The binder covered a largely helical surface of a double-stranded DNA-binding protein from Nitrososphaerota, where two helices and their adjoining loops present leucine, isoleucine and valine side chains among polar neighbours. All structures and outcomes here came from a model that predicted and rated the interface; none was measured.

Target sequence: MSEDKELEMLKQKKIKELMKRIENQNKQINPKDILLTRLVDRGDEVLKIAETHYPKETEHIVNQLIQLIKDGKINNSVSGGELLSVFRNAGLRITVPTSISVSKDGKMTSLSDKLKGKKE

Starting minibinder, 66 residues: NSKLEEEFKYLLKKYVRVNGASELVYQIFVRLFESLSGDEEAKEKFYQKIKKKFKELLKEKGLKFN

Each mutant was made from, and compared with, the best design so far, called the template. All changes were in the binder.

## Mutant 1: Arg31

Arg31 to Ala was predicted to be harmless but no improvement, so the template stayed. From the binder's second helix, the arginine had hydrogen-bonded to target Gln64, lain against Leu68 and formed a salt bridge with Asp71. Alanine only touched Gln64, while binder Gln27 traded target Leu68 for a hydrogen bond to the Lys73 backbone. The arginine's interactions were apparently dispensable or easily replaced.

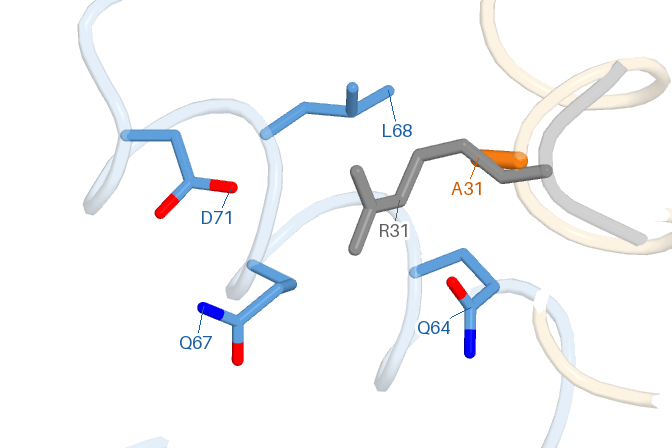
Arg31 to Ala, with the old side chain gray, the new one orange, and target Gln64, Gln67, Leu68 and Asp71 blue. Throughout, dashed lines are the polar contacts of just the one model drawn; only those that persist from model to model count as bonds in the text.

## Mutant 2: Ala21 and Gln27

Ala21 to Asn with Gln27 to Phe scored about level with the template and was not kept. The new loop asparagine hydrogen-bonded to target Ser85 and Asn89, and phenylalanine took over the contact with Leu68. However, binder Asn19 lost its bond to target Asn89, and binder Leu32 left target Gln64, so gains and losses may have cancelled.

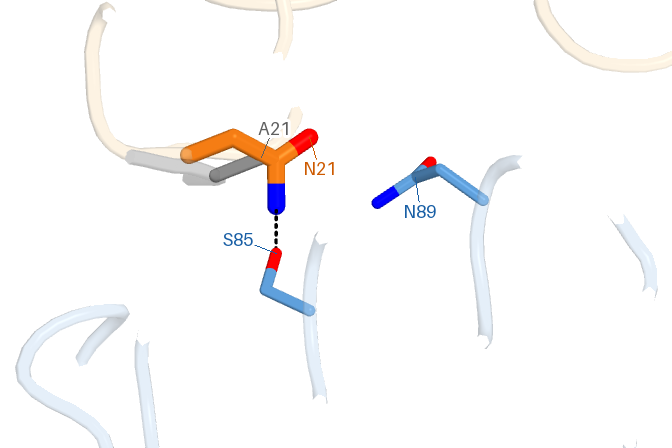
Ala21 to Asn beside target Ser85 and Asn89.

## Mutant 3: Tyr15

Tyr15 to Arg scored below the template. This first-helix tyrosine had both rested on target Asn89 and hydrogen-bonded to it, and the mutant could not be placed reliably. Arginine can donate hydrogen bonds too, but its flexible chain probably substituted poorly for a rigid ring.

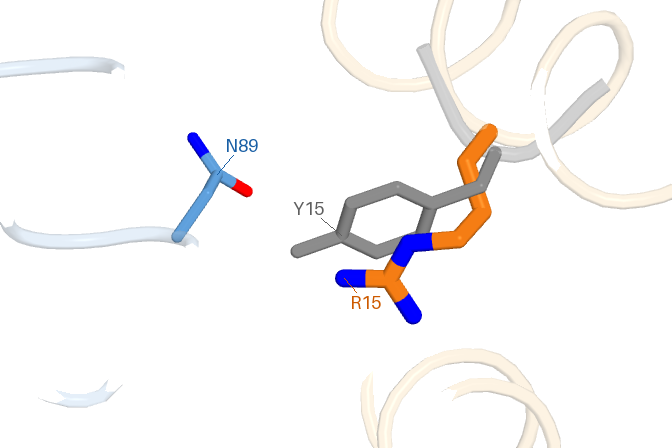
Tyr15 to Arg near target Asn89, overlaid on the template's pose.

## Mutant 4: Asn19 and Val25

Together, Asn19 to Gln and Val25 to Ile were predicted to be harmful. Binder Asn19 had hydrogen-bonded to target Asn89 from the first helix, while Val25, in the second, sat against target Ser85, Val86 and Asn89. The mutant's binding mode was uncertain. Each change added one carbon, and either could have upset a close fit.

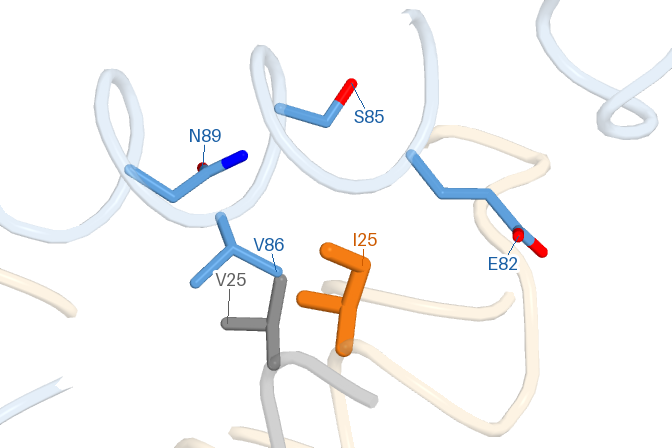
Val25 to Ile among target Glu82, Ser85, Val86 and Asn89.

## Mutant 5: Ile28 and Phe29

Changing Ile28 to Met and Phe29 to Tyr gave a design that scored below the template. In the second helix, the isoleucine had contacted target Gln64, Leu65, Leu68 and Val86, and the phenylalanine had covered Asn89 and Ala90. No dependable complex emerged, though methionine's flexibility or burial of the tyrosine hydroxyl could have been costly.

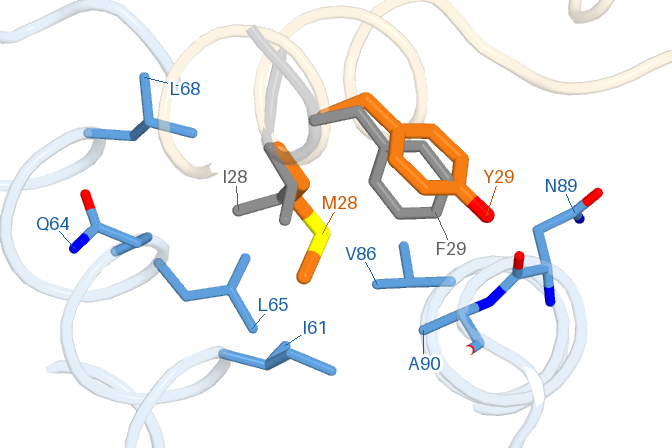
Ile28 to Met and Phe29 to Tyr on the template's pose, near target Leu65, Val86, Asn89 and Ala90.

## Mutant 6: Lys49

Lys49 to Phe scored above the template and replaced it. The lysine, in the third helix, had only grazed target Ala90, whereas the ring settled against it. An alanine methyl offers nothing to a charged group, so a broad nonpolar face was plausibly the better partner.

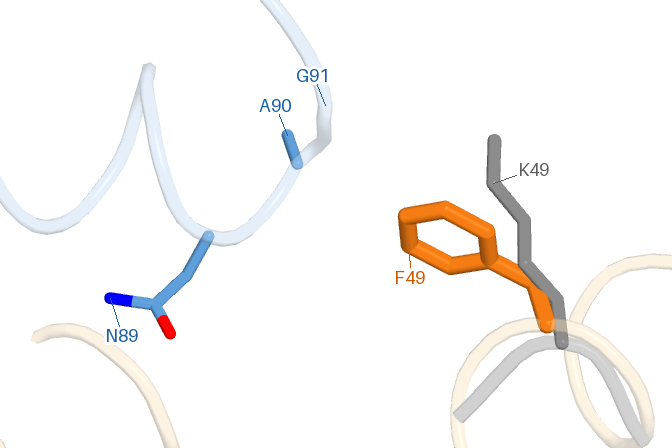
Lys49 to Phe beside target Asn89, Ala90 and Gly91.

## Mutant 7: Leu24, Val25 and Arg31

Leu24 to Tyr, Val25 to Gln and Arg31 to Leu scored far below the template. Binder Leu24, in the second helix, had nestled against target Ile74 and Val86, with binder Val25 also on Val86. The mutant had no trustworthy placement. Since losing the arginine had been tolerated, larger, more polar groups on this hydrophobic patch were the likelier problem.

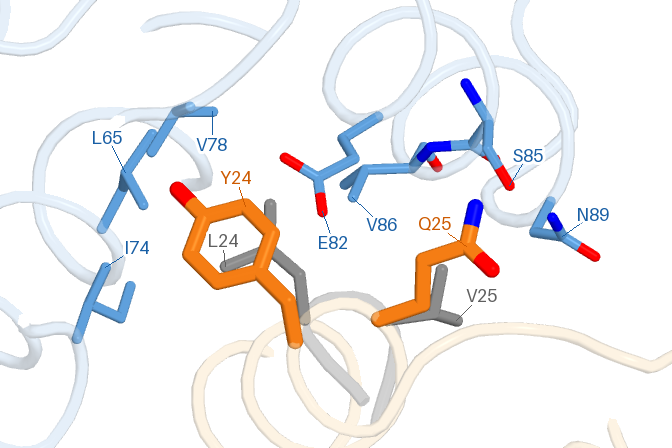
Leu24 to Tyr and Val25 to Gln on the template's pose, near target Ile74, Ser85, Val86 and Asn89.

## Mutant 8: Leu32

On its own, Leu32 to Tyr was predicted to be very harmful. The second-helix leucine had lain against target His60 and Gln64, and with tyrosine the model could not settle on a complex. Although both target residues are polar, the space beside them seemed ill suited to a long, rigid phenol.

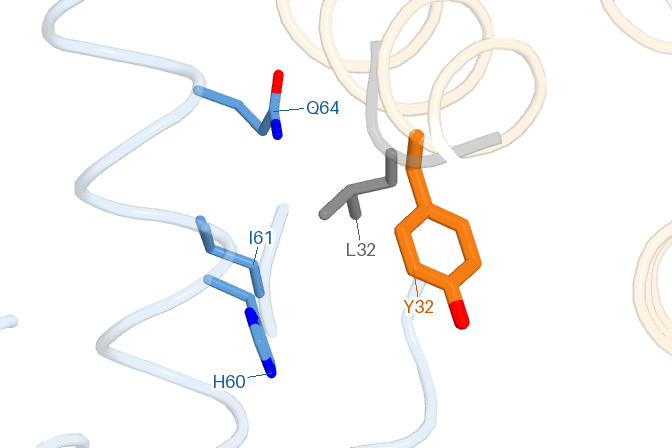
Leu32 to Tyr facing target His60, Ile61 and Gln64.

## Mutant 9: Tyr15 and Leu24

The pair Tyr15 to Asn and Leu24 to Val scored far below the template. Both side chains became shorter, so the first may have fallen short of target Asn89 and the second of Ile74 and Val86. The resulting geometry was unreliable, and the two effects could not be separated.

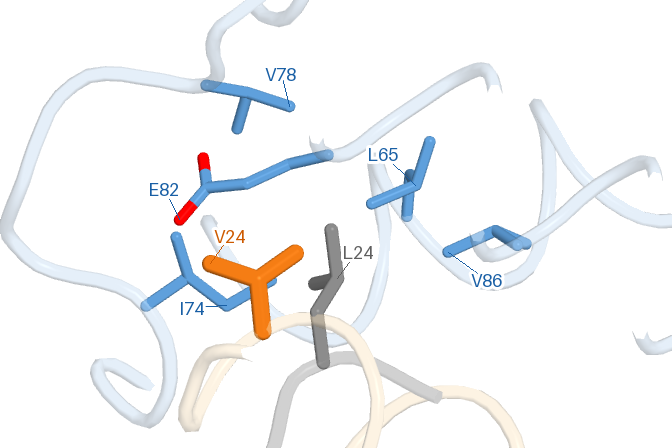
Leu24 to Val among target Leu65, Ile74, Val78, Glu82 and Val86.

## Mutant 10: Val25 and Phe49

Val25 to Asn plus Phe49 to Tyr was predicted to be harmful. The asparagine hydrogen-bonded to target Ser85 and Asn89 and still touched Val86. The tyrosine stayed on target Ala90 and bonded to the backbone of Asn89 and Gly91, while binder Lys53 lost contact with Asn89. Polar groups must shed water to enter an interface, and the added bonds may not have repaid that cost.

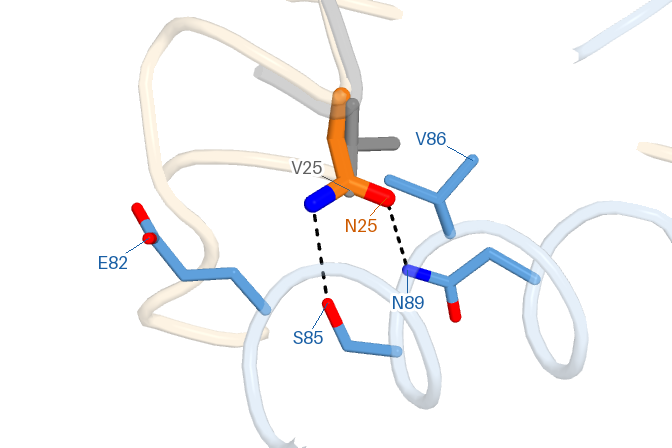
Val25 to Asn with target Glu82, Ser85, Val86 and Asn89.

## Mutant 11: Leu24 and Leu32

With Leu24 to His and Leu32 to Met, the design scored far below the template. Histidine put a polar ring where leucine had met target Ile74 and Val86, and methionine replaced the branched side chain beside His60 and Gln64. Either might explain why no convincing complex was found.

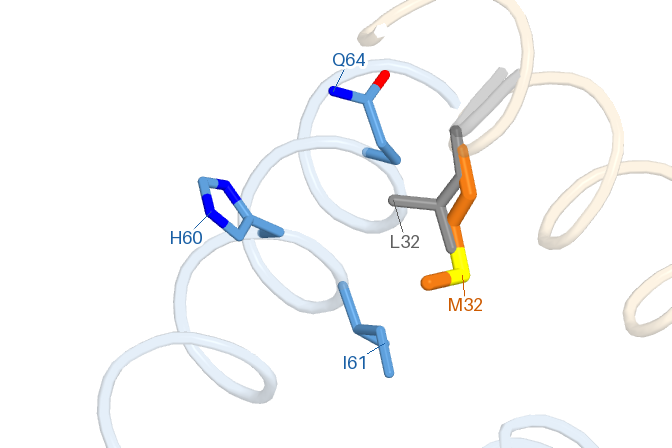
Leu32 to Met near target His60, Ile61 and Gln64, overlaid on the template's pose.

## Mutant 12: Val25

Val25 to Ser alone scored far below the template. Valine had fitted against target Ser85, Val86 and Asn89, and with serine the binder's position became uncertain. Serine is smaller and polar, which suggested that nonpolar bulk here was central to the interface.

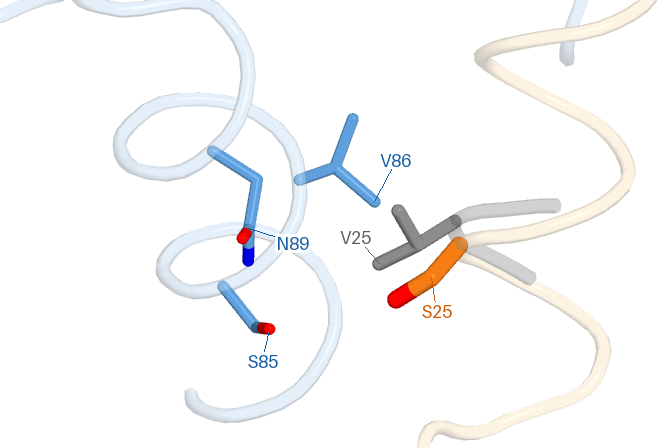
Val25 to Ser on the template's pose, beside target Ser85, Val86 and Asn89.

## Mutant 13: Leu24, Val25 and Arg31

Leu24 to Arg, Val25 to Ile and Arg31 to Asn were jointly predicted to be very harmful. There was no reliable structure to inspect, but a charge directed at target Ile74 and Val86 would be expensive to bury. The isoleucine, also present in mutant 4, may have added crowding.

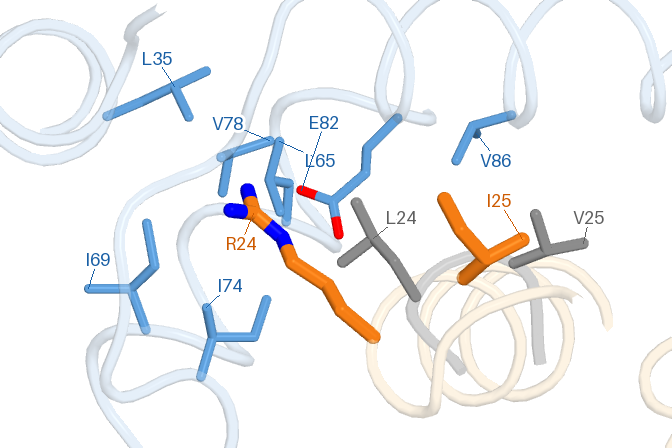
Val25 to Ile and Leu24 to Arg on the template's pose, near target Leu65, Ile74, Val78 and Val86.

## Mutant 14: Leu36 and Lys53

Leu36 to Met with Lys53 to Arg was predicted to be helpful, and both entered the template. Binder position 36 made no lasting target contact before or after. In the third helix, arginine retained lysine's contact with target Asn89 and added hydrogen bonds to the backbone of Arg88 and Asn89. Guanidinium suits the free carbonyls at a helix end, making it the likelier contributor, though it was not tested alone.

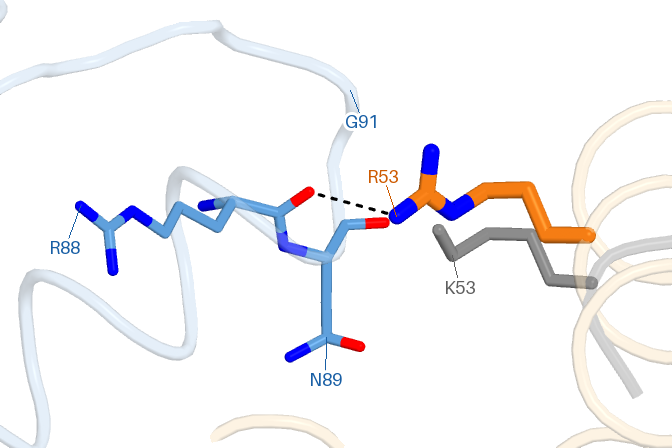
Lys53 to Arg beside target Arg88, Asn89 and Gly91.

## Mutant 15: Leu32 and Arg53

Leu32 to Gln and Arg53 to Leu together scored far below the template. Glutamine placed an amide where leucine had met target His60 and Gln64, and the new leucine could not reproduce arginine's hydrogen bonds to the target backbone. The modelled arrangement was doubtful, and either loss could have mattered.

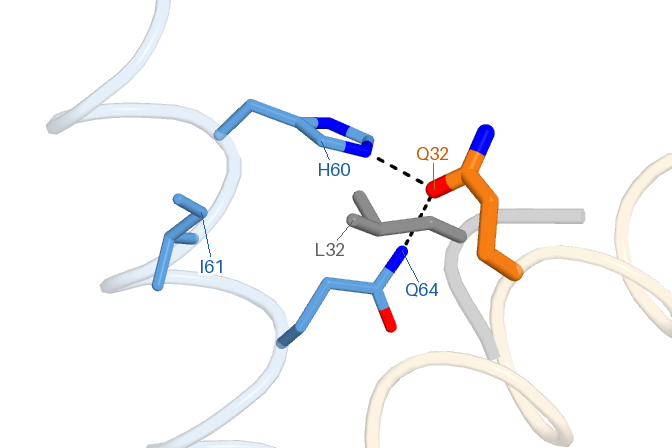
Leu32 to Gln facing target His60, Ile61 and Gln64.

## Mutant 16: Gln27

Gln27 to Leu scored above the template and was carried forward. Both side chains leaned on target Leu68 from the second helix, but leucine probably matched that nonpolar partner better. Binder Arg31 also regained a hydrogen bond to target Gln64. Phenylalanine here had brought no gain in mutant 2, albeit with a second change, so shape may have mattered too.

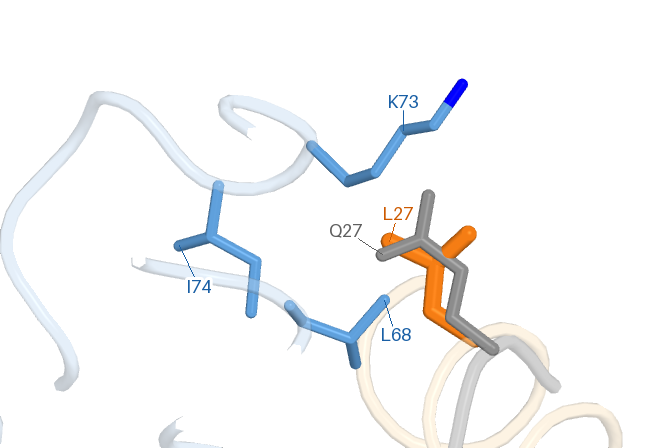
Gln27 to Leu near target Leu68, Lys73 and Ile74.

## Mutant 17: Asn1, Ile28 and Ser37

Asn1 to Ser, Ile28 to Val and Ser37 to Glu were predicted to be helpful as a set, and all were kept. Binder loop positions 1 and 37 had no persistent target contact. Valine held on to target Leu65 and Val86 but gave up Ile61, while binder Leu24 now reached Leu65. The smaller side chain may have let the helix seat more closely, although its effect was not isolated.

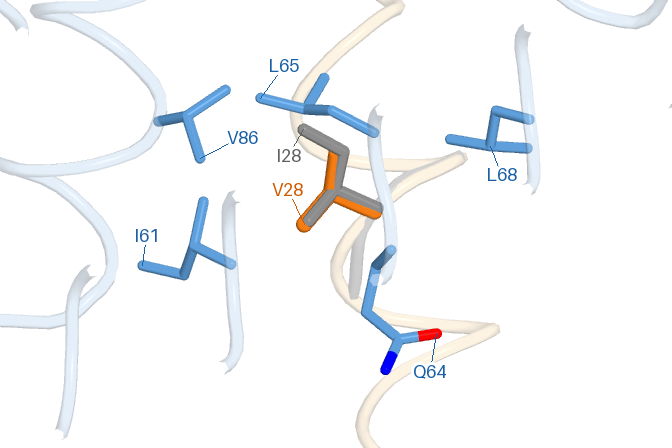
Ile28 to Val among target Ile61, Gln64, Leu65, Leu68 and Val86.

## Mutant 18: Ser22 and Arg31

The mutant combining Ser22 to Pro and Arg31 to Ala scored above the template and took its place. Proline, in the loop before the second helix, kept serine's contact with target Glu82 and added Ser85. Alanine touched target Gln64 and Leu68 without arginine's polar bonds, and binder Leu27 came off Leu68. Because the alanine had been neutral earlier, proline's packing or rigidity was the more plausible cause, though the template had since changed.

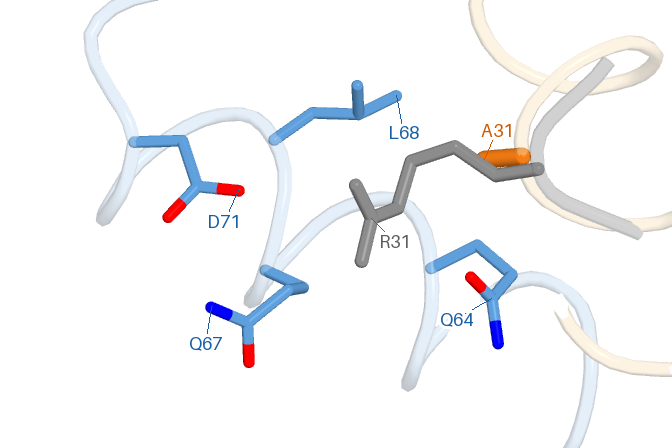
Arg31 to Ala with target Gln64, Gln67, Leu68 and Asp71.

## Mutant 19: Val28 and Phe49

Val28 to Arg with Phe49 to Ile was predicted to be very harmful. Arginine brought a long, charged chain to the spot against target Leu65 and Val86, while isoleucine removed the ring over Ala90. Charge burial seemed the greater liability, but there was no credible complex to confirm it.

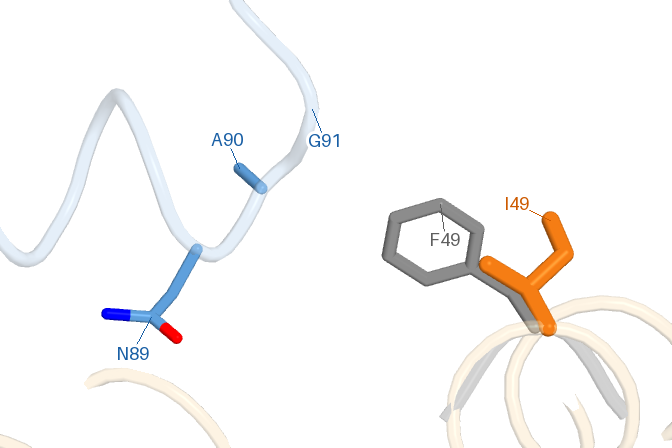
Phe49 to Ile on the template's pose, beside target Asn89, Ala90 and Gly91.

The best design overall was mutant 18, which scored far above the start and had a confidently predicted interface. It carried Asn1 to Ser, Ser22 to Pro, Gln27 to Leu, Ile28 to Val, Arg31 to Ala, Leu36 to Met, Ser37 to Glu, Lys49 to Phe and Lys53 to Arg.

Final sequence: SSKLEEEFKYLLKKYVRVNGAPELVYLVFVALFESMEGDEEAKEKFYQFIKKRFKELLKEKGLKFN

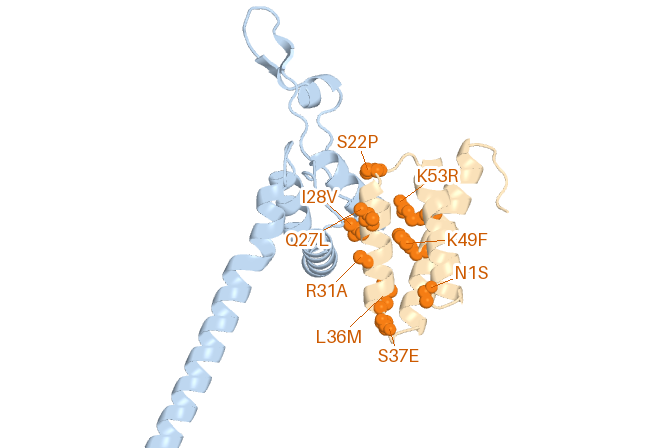
The final complex, with the target pale blue, the binder pale orange and side chains that differ from the start as orange spheres.

The predictions favored compact aliphatic side chains along the binder's second helix: Leu24, Val25 and Val28 over the target patch around Leu65, Ile74 and Val86, and Leu32 against target His60 and Gln64. Around target Asn89 and Ala90, they favored rings from binder Tyr15, Phe29 and Phe49, with hydrogen bonds from Tyr15, Asn19 and Arg53. The binder's edge was more forgiving, accepting proline at 22, preferring leucine to glutamine at 27 and needing no salt bridge at 31.

They disfavored serine at binder position 25, tyrosine at 32 and arginine at 15, each tested alone. Less directly, the combined changes argued against replacing Leu24, or putting charged, polar or longer side chains at 25, 28 and 32, even where new hydrogen bonds could form.